The starting design is an 80-residue minibinder that lays a β-sheet against its target, a helix-turn-helix domain-containing protein from Erythrobacteraceae.

Target sequence: MELTGNANAETRLAALIYDFAHAASQSPCHPVAQFDLPLSRGEIANMLGLTIETVSRKLGDLEATGAIRRIGKRGIELIDPAHLQALSGRSRE

Starting design: MRLTFEFKDFTVYVLVPSDGNVVGKFVDKKTKREYYLYYYNGENKKISNGLSIYDDLSEELKKEMTEFFKEIVEEIEKAQ

Co-folded model of the target and the binder:
């Protein structure tokens, strides 16, 4: 199967957000509902091998699907953590 | 996987998801402020410079924290 760049980009971004939300949590089972993502869009792009424009677009896509909401400059609210987890490819098992 | 280390005045909590990425959370023992570093295990393997957003740390301390985190990542990769 051939993966599109957009599908890979969304999965990678969702995983990054989900990982940070879990790192911020004191619970091993649940991410925090809201946190500040401590990376600029340029840093995210560099790390994930994407352009800044793609990162911005994929953040918008994640909002449109109802997985997250952006708050201010770097704030992320996890609206639907299970949906974000599914998009990220992270297993609940 | 979650690991815990001590580094200077910080307790360092390390989260290792199943894909080999690493999130490091440095918690100052006195102030309880939290500072994050991230290692992305992809084709261009990279440690984030997320500490650049923190203006309450000296540049020398940021460098030391980054080097300590890099050593943790290297040890995790050896164990895998």
């Amino acid at each position: 199967m051939e993966l599109t760049g957009n599908a890979n980009a969304e999965t990678r971004l969702a995983a990054l957000i989900y990982d940070f939300a879990h790192a911020a949590s004191q619970s091993p089972c649940h991410p925090v509902a809201q946190f500040d993502l401590p990376l600029s869009r340029g840093e995210i792009a560099n790390m994930l091998g994407l352009t800044i424009e793609t990162v911005s677009r994929k953040l918008g896509d994640l909002e449109a699907t109802g997985a997250i909401r952006r708050i201010g400059k770097r704030g992320i609210e996890l609206i639907d953590p299970a949906h974000l987890q599914a998009l990220s490819g992270r297993s609940r098992e | 996987m979650r690991l815990t280390f001590e580094f200077k005045d910080f307790t360092v909590y390390v989260l290792v998801p199943s894909d080999g990425n690493v999130v490091g959370k440095f918690v100052d023992k006195k102030t309880k402020r939290e500072y994050y570093l991230y290692y992305y295990n992809g084709e261009n393997k990279k440690i984030s410079n997320g500490l650049s957003i923190y203006d309450d740390l000296s540049e020398e301390l940021k460098k030391e924290m980054t080097e300590f985190f890099k050593e943790i990542v290297e040890e995790i990769e050896k164990a895998q």

Binder Leu15, Val23, Tyr36 and Tyr38 cover the target helix bearing Asp19, Phe20 and Ala23, while binder Tyr40 reaches target Met47 and Leu48. All structures and binding outcomes here are computational estimates, and none has been measured. Changes always refer to binder residues.

## Trial 1: Leu15Met

Leu15, on strand 2, touches target Asp19, His22 and Ala23. With Leu15Met, predicted binding holds steady, and the starting design remains the running best. Methionine keeps the Asp19 and His22 contacts, suggesting that a similar nonpolar side chain serves equally well.

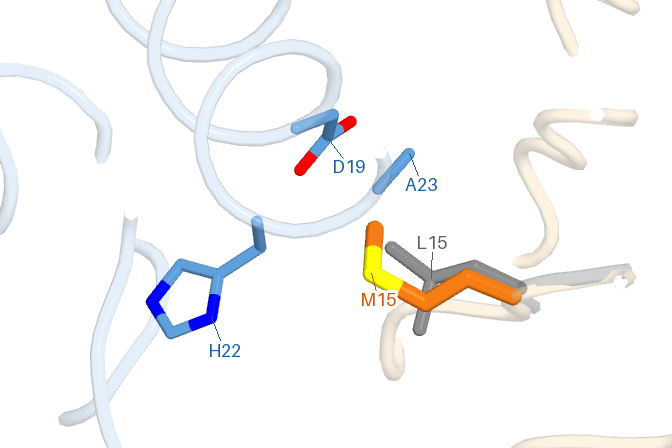
Leu15Met beside target Asp19, His22 and Ala23, with the old side chain gray, the new one orange and target residues blue. Throughout, dashed lines are the polar contacts of just the one model drawn; the text goes by what most predictions agree on, which may be fewer bonds.

## Trial 2: Val23Phe

Val23, on strand 3, rests against target Asp19, Phe20 and Ala23. The Val23Phe variant shows reduced predicted binding and is dropped. No reliable pose emerges, possibly because the ring is too bulky to sit against the helix.

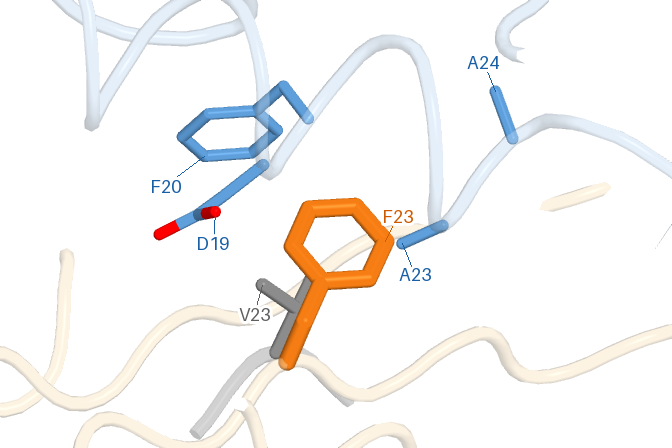
Val23Phe near target Asp19, Phe20, Ala23 and Ala24.

## Trial 3: Ser48Ile

Ser48, on strand 5, contacts target Met47. Modelling places Ser48Ile above the running best, and it is kept. Ile48 makes no consistent target contact, but binder Ile47 now meets target Met47, binder Lys45 hydrogen-bonds to target Asn46's backbone, and binder Ile53 reaches target Ser40. Isoleucine favors strands and may settle this segment.

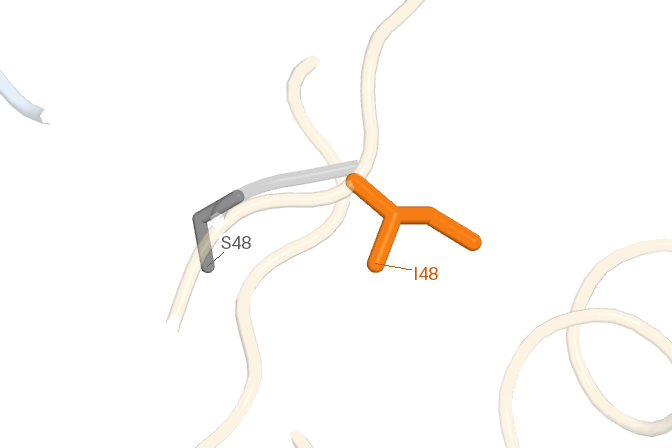
Ser48Ile, with the old binder laid onto the new pose and no target residue close enough to draw.

## Trial 4: Pro17Arg + Ile47Lys + Asn49Gly

Pro17, on strand 2, grazes target Asp19 and Arg90. On strand 5, Ile47 touches target Met47, and Asn49 hydrogen-bonds to target Glu43's backbone. Under these changes, predicted binding is better, and all three carry forward.

Arg17 forms salt bridges with target Asp19 and Glu93, despite the nearby positive charge of Arg90, and binder Ser18 hydrogen-bonds to target Glu93. Lys47 retains the Met47 contact, while Gly49 makes little contact. The charge pairing plausibly helps, but no change is isolated.

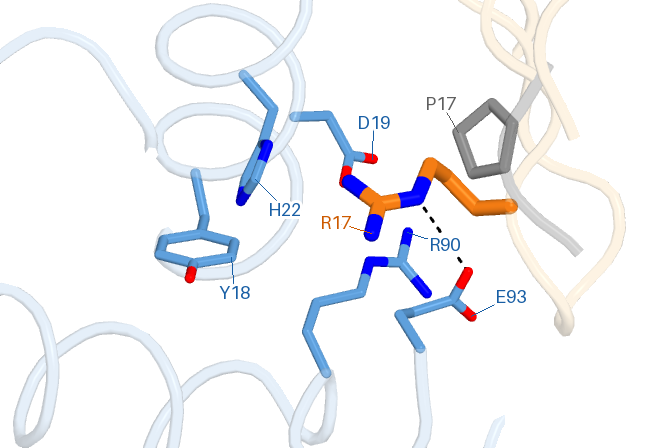
Pro17Arg among target Tyr18, Asp19, His22, Arg90 and Glu93.

## Trial 5: Leu15Met

Leu15 now touches target His22 and Ala23. Leu15Met appears binding-neutral in the prediction and is not kept. Methionine adds target Asp19, while binder Arg2 loses its hydrogen bond to target His22's backbone, perhaps an even trade.

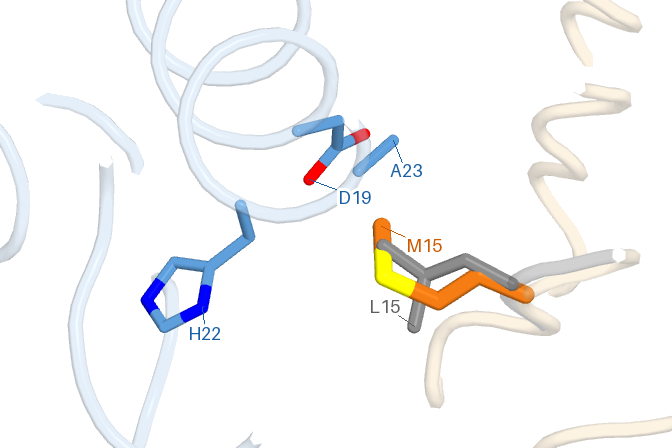
Leu15Met beside target Asp19, His22 and Ala23.

## Trial 6: Ile53Tyr

Ile53, in a loop, lies against target Pro38, Ser40 and Arg74. With Ile53Tyr, predicted binding deteriorates, so isoleucine stays. Tyrosine loses Ser40, and binder Ser18 and Lys45 also lose contacts. The larger ring may shift how the binder sits.

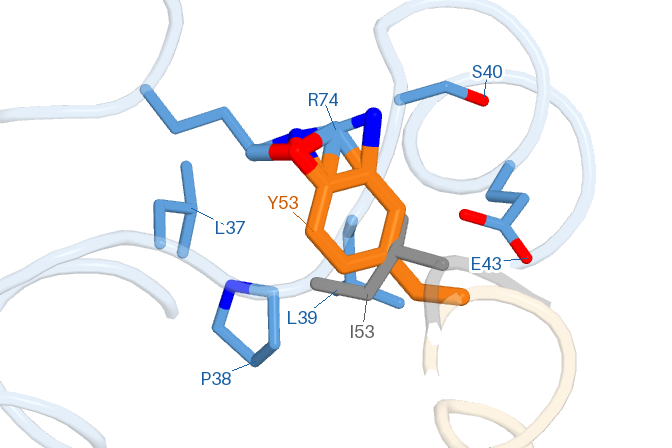
Ile53Tyr near target Pro38, Ser40 and Arg74.

## Trial 7: Leu15Pro

Leu15 contacts target His22 and Ala23. The Leu15Pro variant shows sharply reduced predicted binding and is discarded. The complex cannot be modelled reliably. Proline lacks a backbone NH and probably disrupts strand 2, which methionine leaves intact.

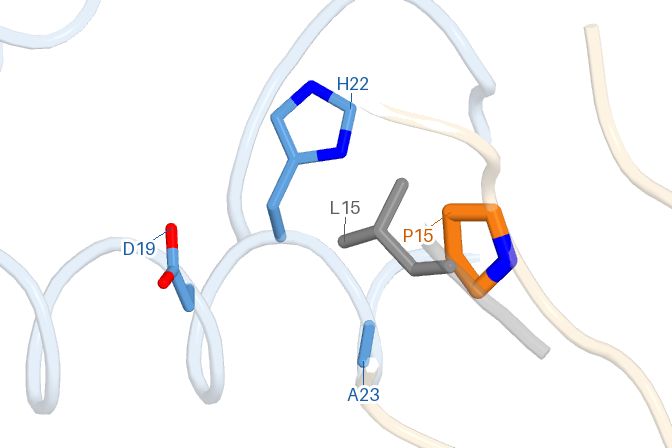
Leu15Pro near target Asp19, His22 and Ala23.

## Trial 8: Lys25Arg + Glu43Gln + Lys47Arg

Lys25, on strand 3, hydrogen-bonds to target Ala23's backbone, binder loop residue Glu43 touches target Gly5, and Lys47 touches target Met47. Modelling places this combination far below the running best, which stands.

Both arginines keep the old contacts, and Arg47 adds a hydrogen bond to target Asn46's backbone. Gln43 loses its contact, binder Tyr36 leaves target Ala23, and binder Lys45 leaves target Met47. These modest shifts do not readily explain so large a drop.

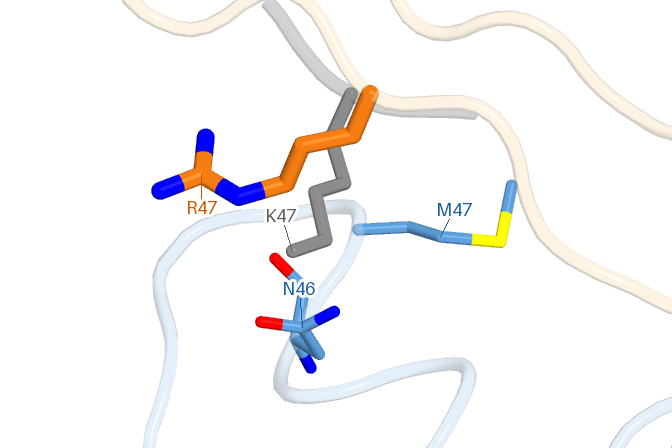
Lys47Arg beside target Asn46 and Met47.

## Trial 9: Tyr36Ala + Tyr40Gln + Tyr54Glu

On strand 4, Tyr36 covers target Phe20, Ala23, Ala24 and Pro38, and Tyr40 covers target Met47 and Leu48. Loop residue Tyr54 brushes target Pro38. Under these changes, predicted binding is much worse, and none is kept.

Ala36 retains only Phe20, Gln40 hydrogen-bonds to target Arg12 instead of covering the nonpolar pair, and Glu54 skims target Arg74. The binder shifts position. New polar contacts apparently cannot replace the aromatic surface, though each tyrosine's share is unresolved.

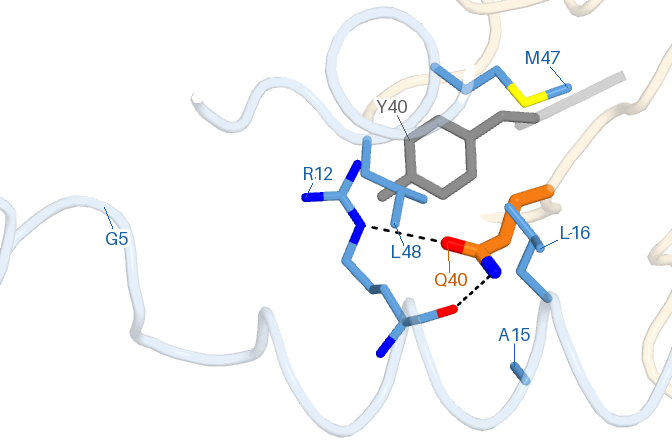
Tyr40Gln near target Arg12, Leu16, Met47 and Leu48.

## Trial 10: Leu15Ala + Arg17Glu + Asp19Asn

Leu15 touches target His22 and Ala23, Arg17 pairs with target Asp19 and Glu93, and binder loop residue Asp19 pairs with target Arg90. The combination appears binding-neutral in the prediction, leaving the running best unchanged.

Ala15 keeps only Ala23. Glu17 takes over the Arg90 salt bridge and hydrogen-bonds to target His22, though it lies near the like-charged target Asp19, to which Asn19 now hydrogen-bonds. This mixed-charge patch seems to accept more than one polar arrangement.

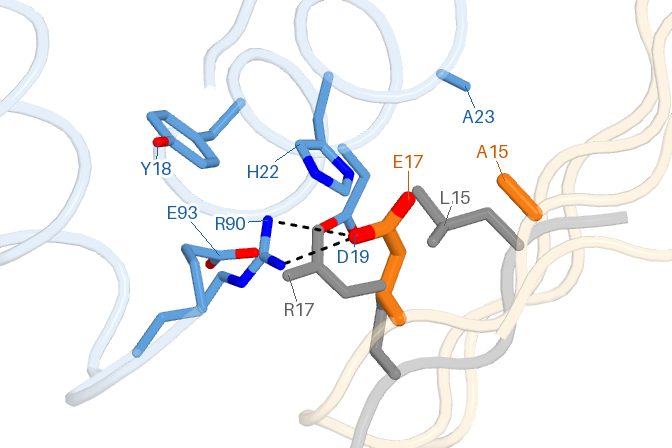
Arg17Glu and Leu15Ala near target Asp19, His22, Ala23 and Arg90.

## Trial 11: Phe68Leu

Phe68, in the binder's helix, has no lasting target contact. With Phe68Leu, predicted binding improves, and the variant becomes the running best. Leucine also stays off the target, but binder Leu51's backbone gains a hydrogen bond to target Glu43, while binder Lys45 leaves target Met47. The effect is presumably indirect, perhaps through repacking within the binder.

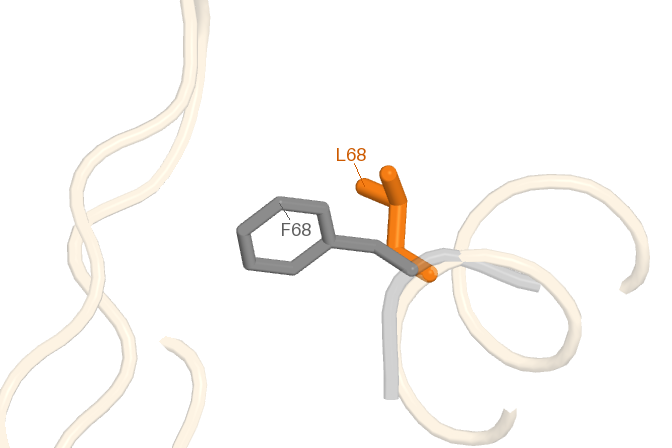
Phe68Leu, with no target residue close enough to draw.

## Trial 12: Gly50Lys

Gly50, in a loop, hydrogen-bonds through its backbone to target Glu43. The Gly50Lys variant shows greatly reduced predicted binding and is dropped. Despite its opposite charge, lysine only grazes that glutamate, and the backbone bonds from binder positions 50 and 51 disappear. The loop may need a shape that glycine adopts most easily.

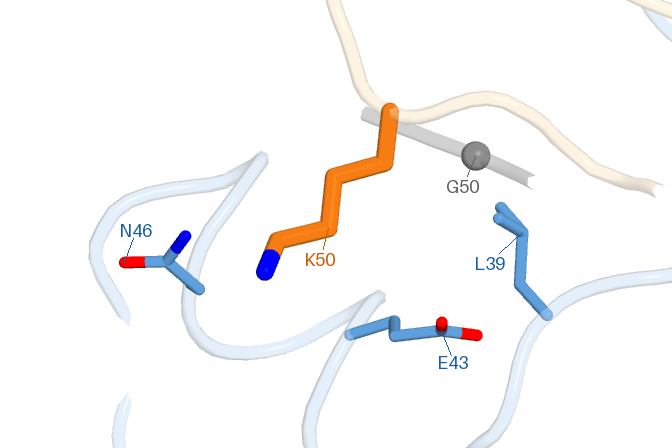
Gly50Lys near target Leu39, Glu43 and Asn46.

## Trial 13: Arg2Tyr + Val23Ile + Tyr36His

Arg2, on strand 1, hydrogen-bonds to target His22's backbone. Val23 and Tyr36 both touch target Phe20 and Ala23, among other residues. Modelling places the combination far below the running best, and it is set aside.

Tyr2 reaches target Gln26, Ser27 and Pro28, Ile23 keeps valine's contacts, and His36 loses target Ala23 and Ala24. Binder Leu51 and Ser52 lose their backbone bonds to target Glu43. Reduced nonpolar coverage at position 36 is one possible cause.

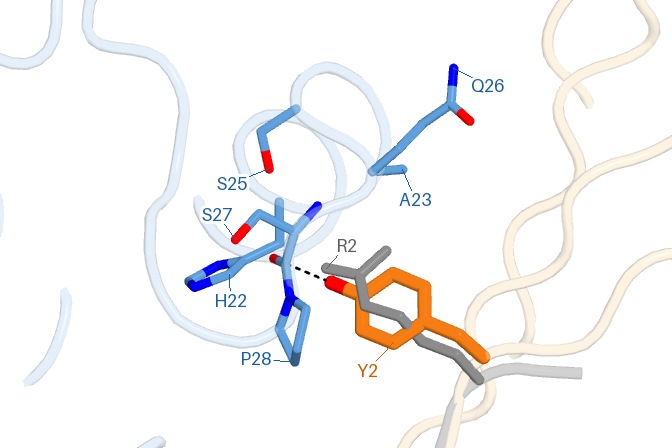
Arg2Tyr near target His22, Gln26, Ser27 and Pro28.

## Trial 14: Tyr54Val

Tyr54 only brushes target Pro38. Under Tyr54Val, predicted binding is much worse, so tyrosine stays. Valine has no stable target contact, and binder Ser52 loses some contact with target Glu43. These losses seem too small to explain the result; the tyrosine may support its loop.

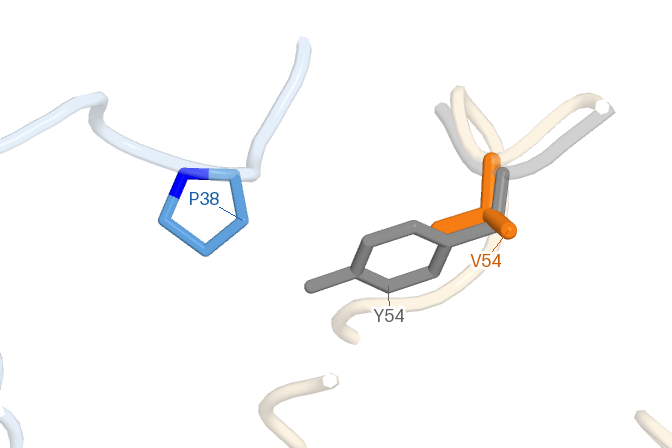
Tyr54Val near target Pro38.

## Trial 15: Asp19Pro

Binder Asp19 forms a salt bridge with target Arg90. Asp19Pro appears to hurt predicted binding severely and is discarded. No dependable pose results. Asparagine was tolerated here when Glu17 supplied the bridge, so the cause could be the lost charge pair, proline's rigid backbone, or both.

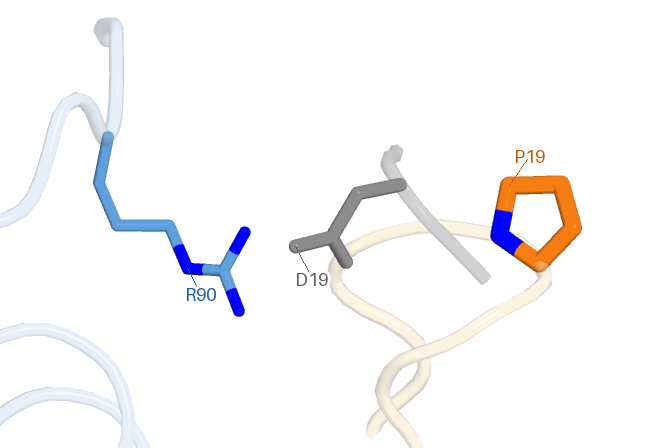
Asp19Pro near target Arg90, with the variant laid onto the earlier design's pose.

## Trial 16: Tyr54Leu

Tyr54 lies at the edge of target Pro38. With Tyr54Leu, predicted binding deteriorates sharply, and the running best stands. Leucine has no persistent target contact, and binder Tyr36, Tyr40 and Leu51 lose interactions with target Pro38, Arg12 and Glu43, respectively. Together with the valine result, this suggests a structural role that hydrophobicity alone cannot fill.

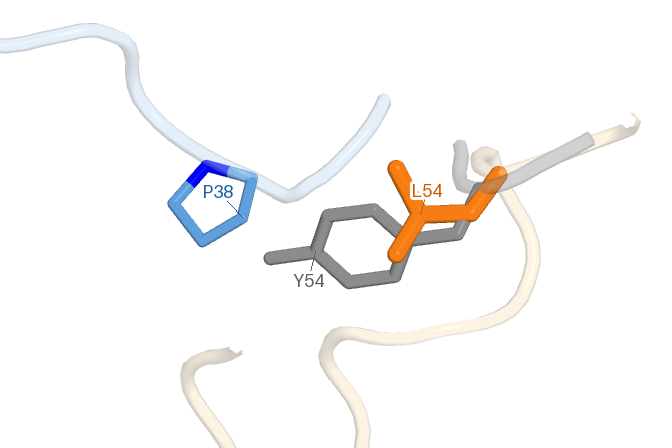
Tyr54Leu near target Pro38.

## Trial 17: Lys47Gly

Lys47 rests against target Met47. The Lys47Gly variant shows much weaker predicted binding and is not kept. Glycine loses that contact, although binder Lys45 takes it up, and binder Tyr40 loses its hydrogen bond to target Arg12. Glycine probably both removes nonpolar surface and loosens strand 5.

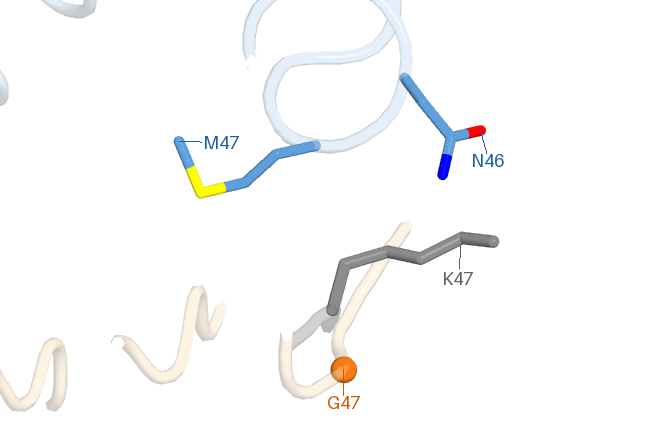
Lys47Gly beside target Asn46 and Met47.

## Trial 18: Ile53Tyr

Ile53 now touches target Pro38, Leu39, Ser40 and Arg74. Modelling places Ile53Tyr below the running best, so isoleucine remains. Tyrosine keeps these contacts, but binder Gly50 and Leu51 lose their backbone bonds to target Glu43, and binder Tyr36 leaves target Pro38. As before, the ring seems to disturb contacts elsewhere.

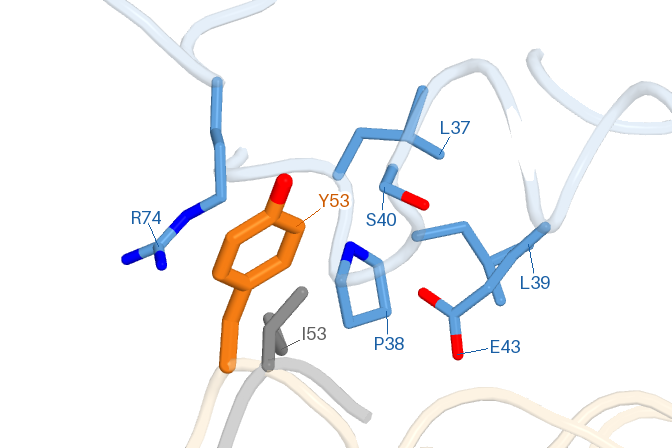
Ile53Tyr near target Pro38, Leu39, Ser40, Glu43 and Arg74.

## What the target favors

The best design comes from trial 11 and carries Pro17Arg + Ile47Lys + Ser48Ile + Asn49Gly + Phe68Leu. Its predicted binding is far better than the starting design's, with a confidently modelled interface.

Final design: MRLTFEFKDFTVYVLVRSDGNVVGKFVDKKTKREYYLYYYNGENKKKIGGLSIYDDLSEELKKEMTELFKEIVEEIEKAQ

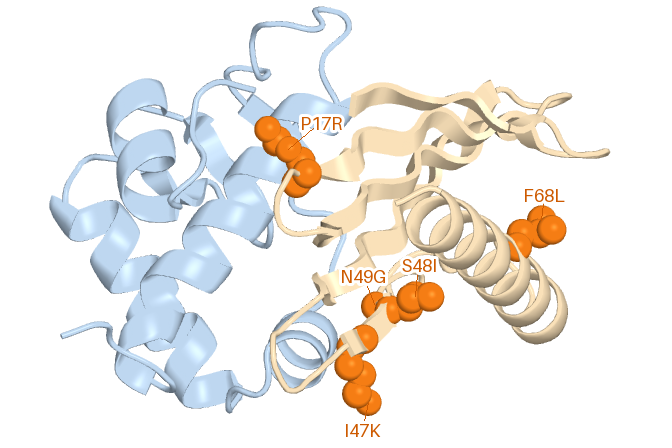
The final complex, with the target pale blue, the binder pale orange and side chains that differ from the start as orange spheres.

The predictions favor nonpolar coverage of target Phe20, Ala23, Pro38 and Met47. The binder supplies it with compact Val23, aromatic Tyr36, Tyr38 and Tyr40, aliphatic Ile53 and the hydrocarbon stem of Lys47. Tyr38, never varied, also hydrogen-bonds to target Asp19. Binder position 15 accepts leucine or methionine.

At the rim, the predictions favor complementary polar groups at binder positions 17 to 19, facing target Asp19, Arg90 and Glu93, with some freedom in arrangement. They also favor a glycine at binder position 50, in a loop whose backbone at 50 to 52 hydrogen-bonds to target Glu43. Binder Ile48, Tyr54 and Leu68 are preferred despite little or no target contact.

The predictions argue against proline at binder positions 15 and 19, large rings at 23 and 53, glycine at 47, lysine at 50, and valine or leucine at 54.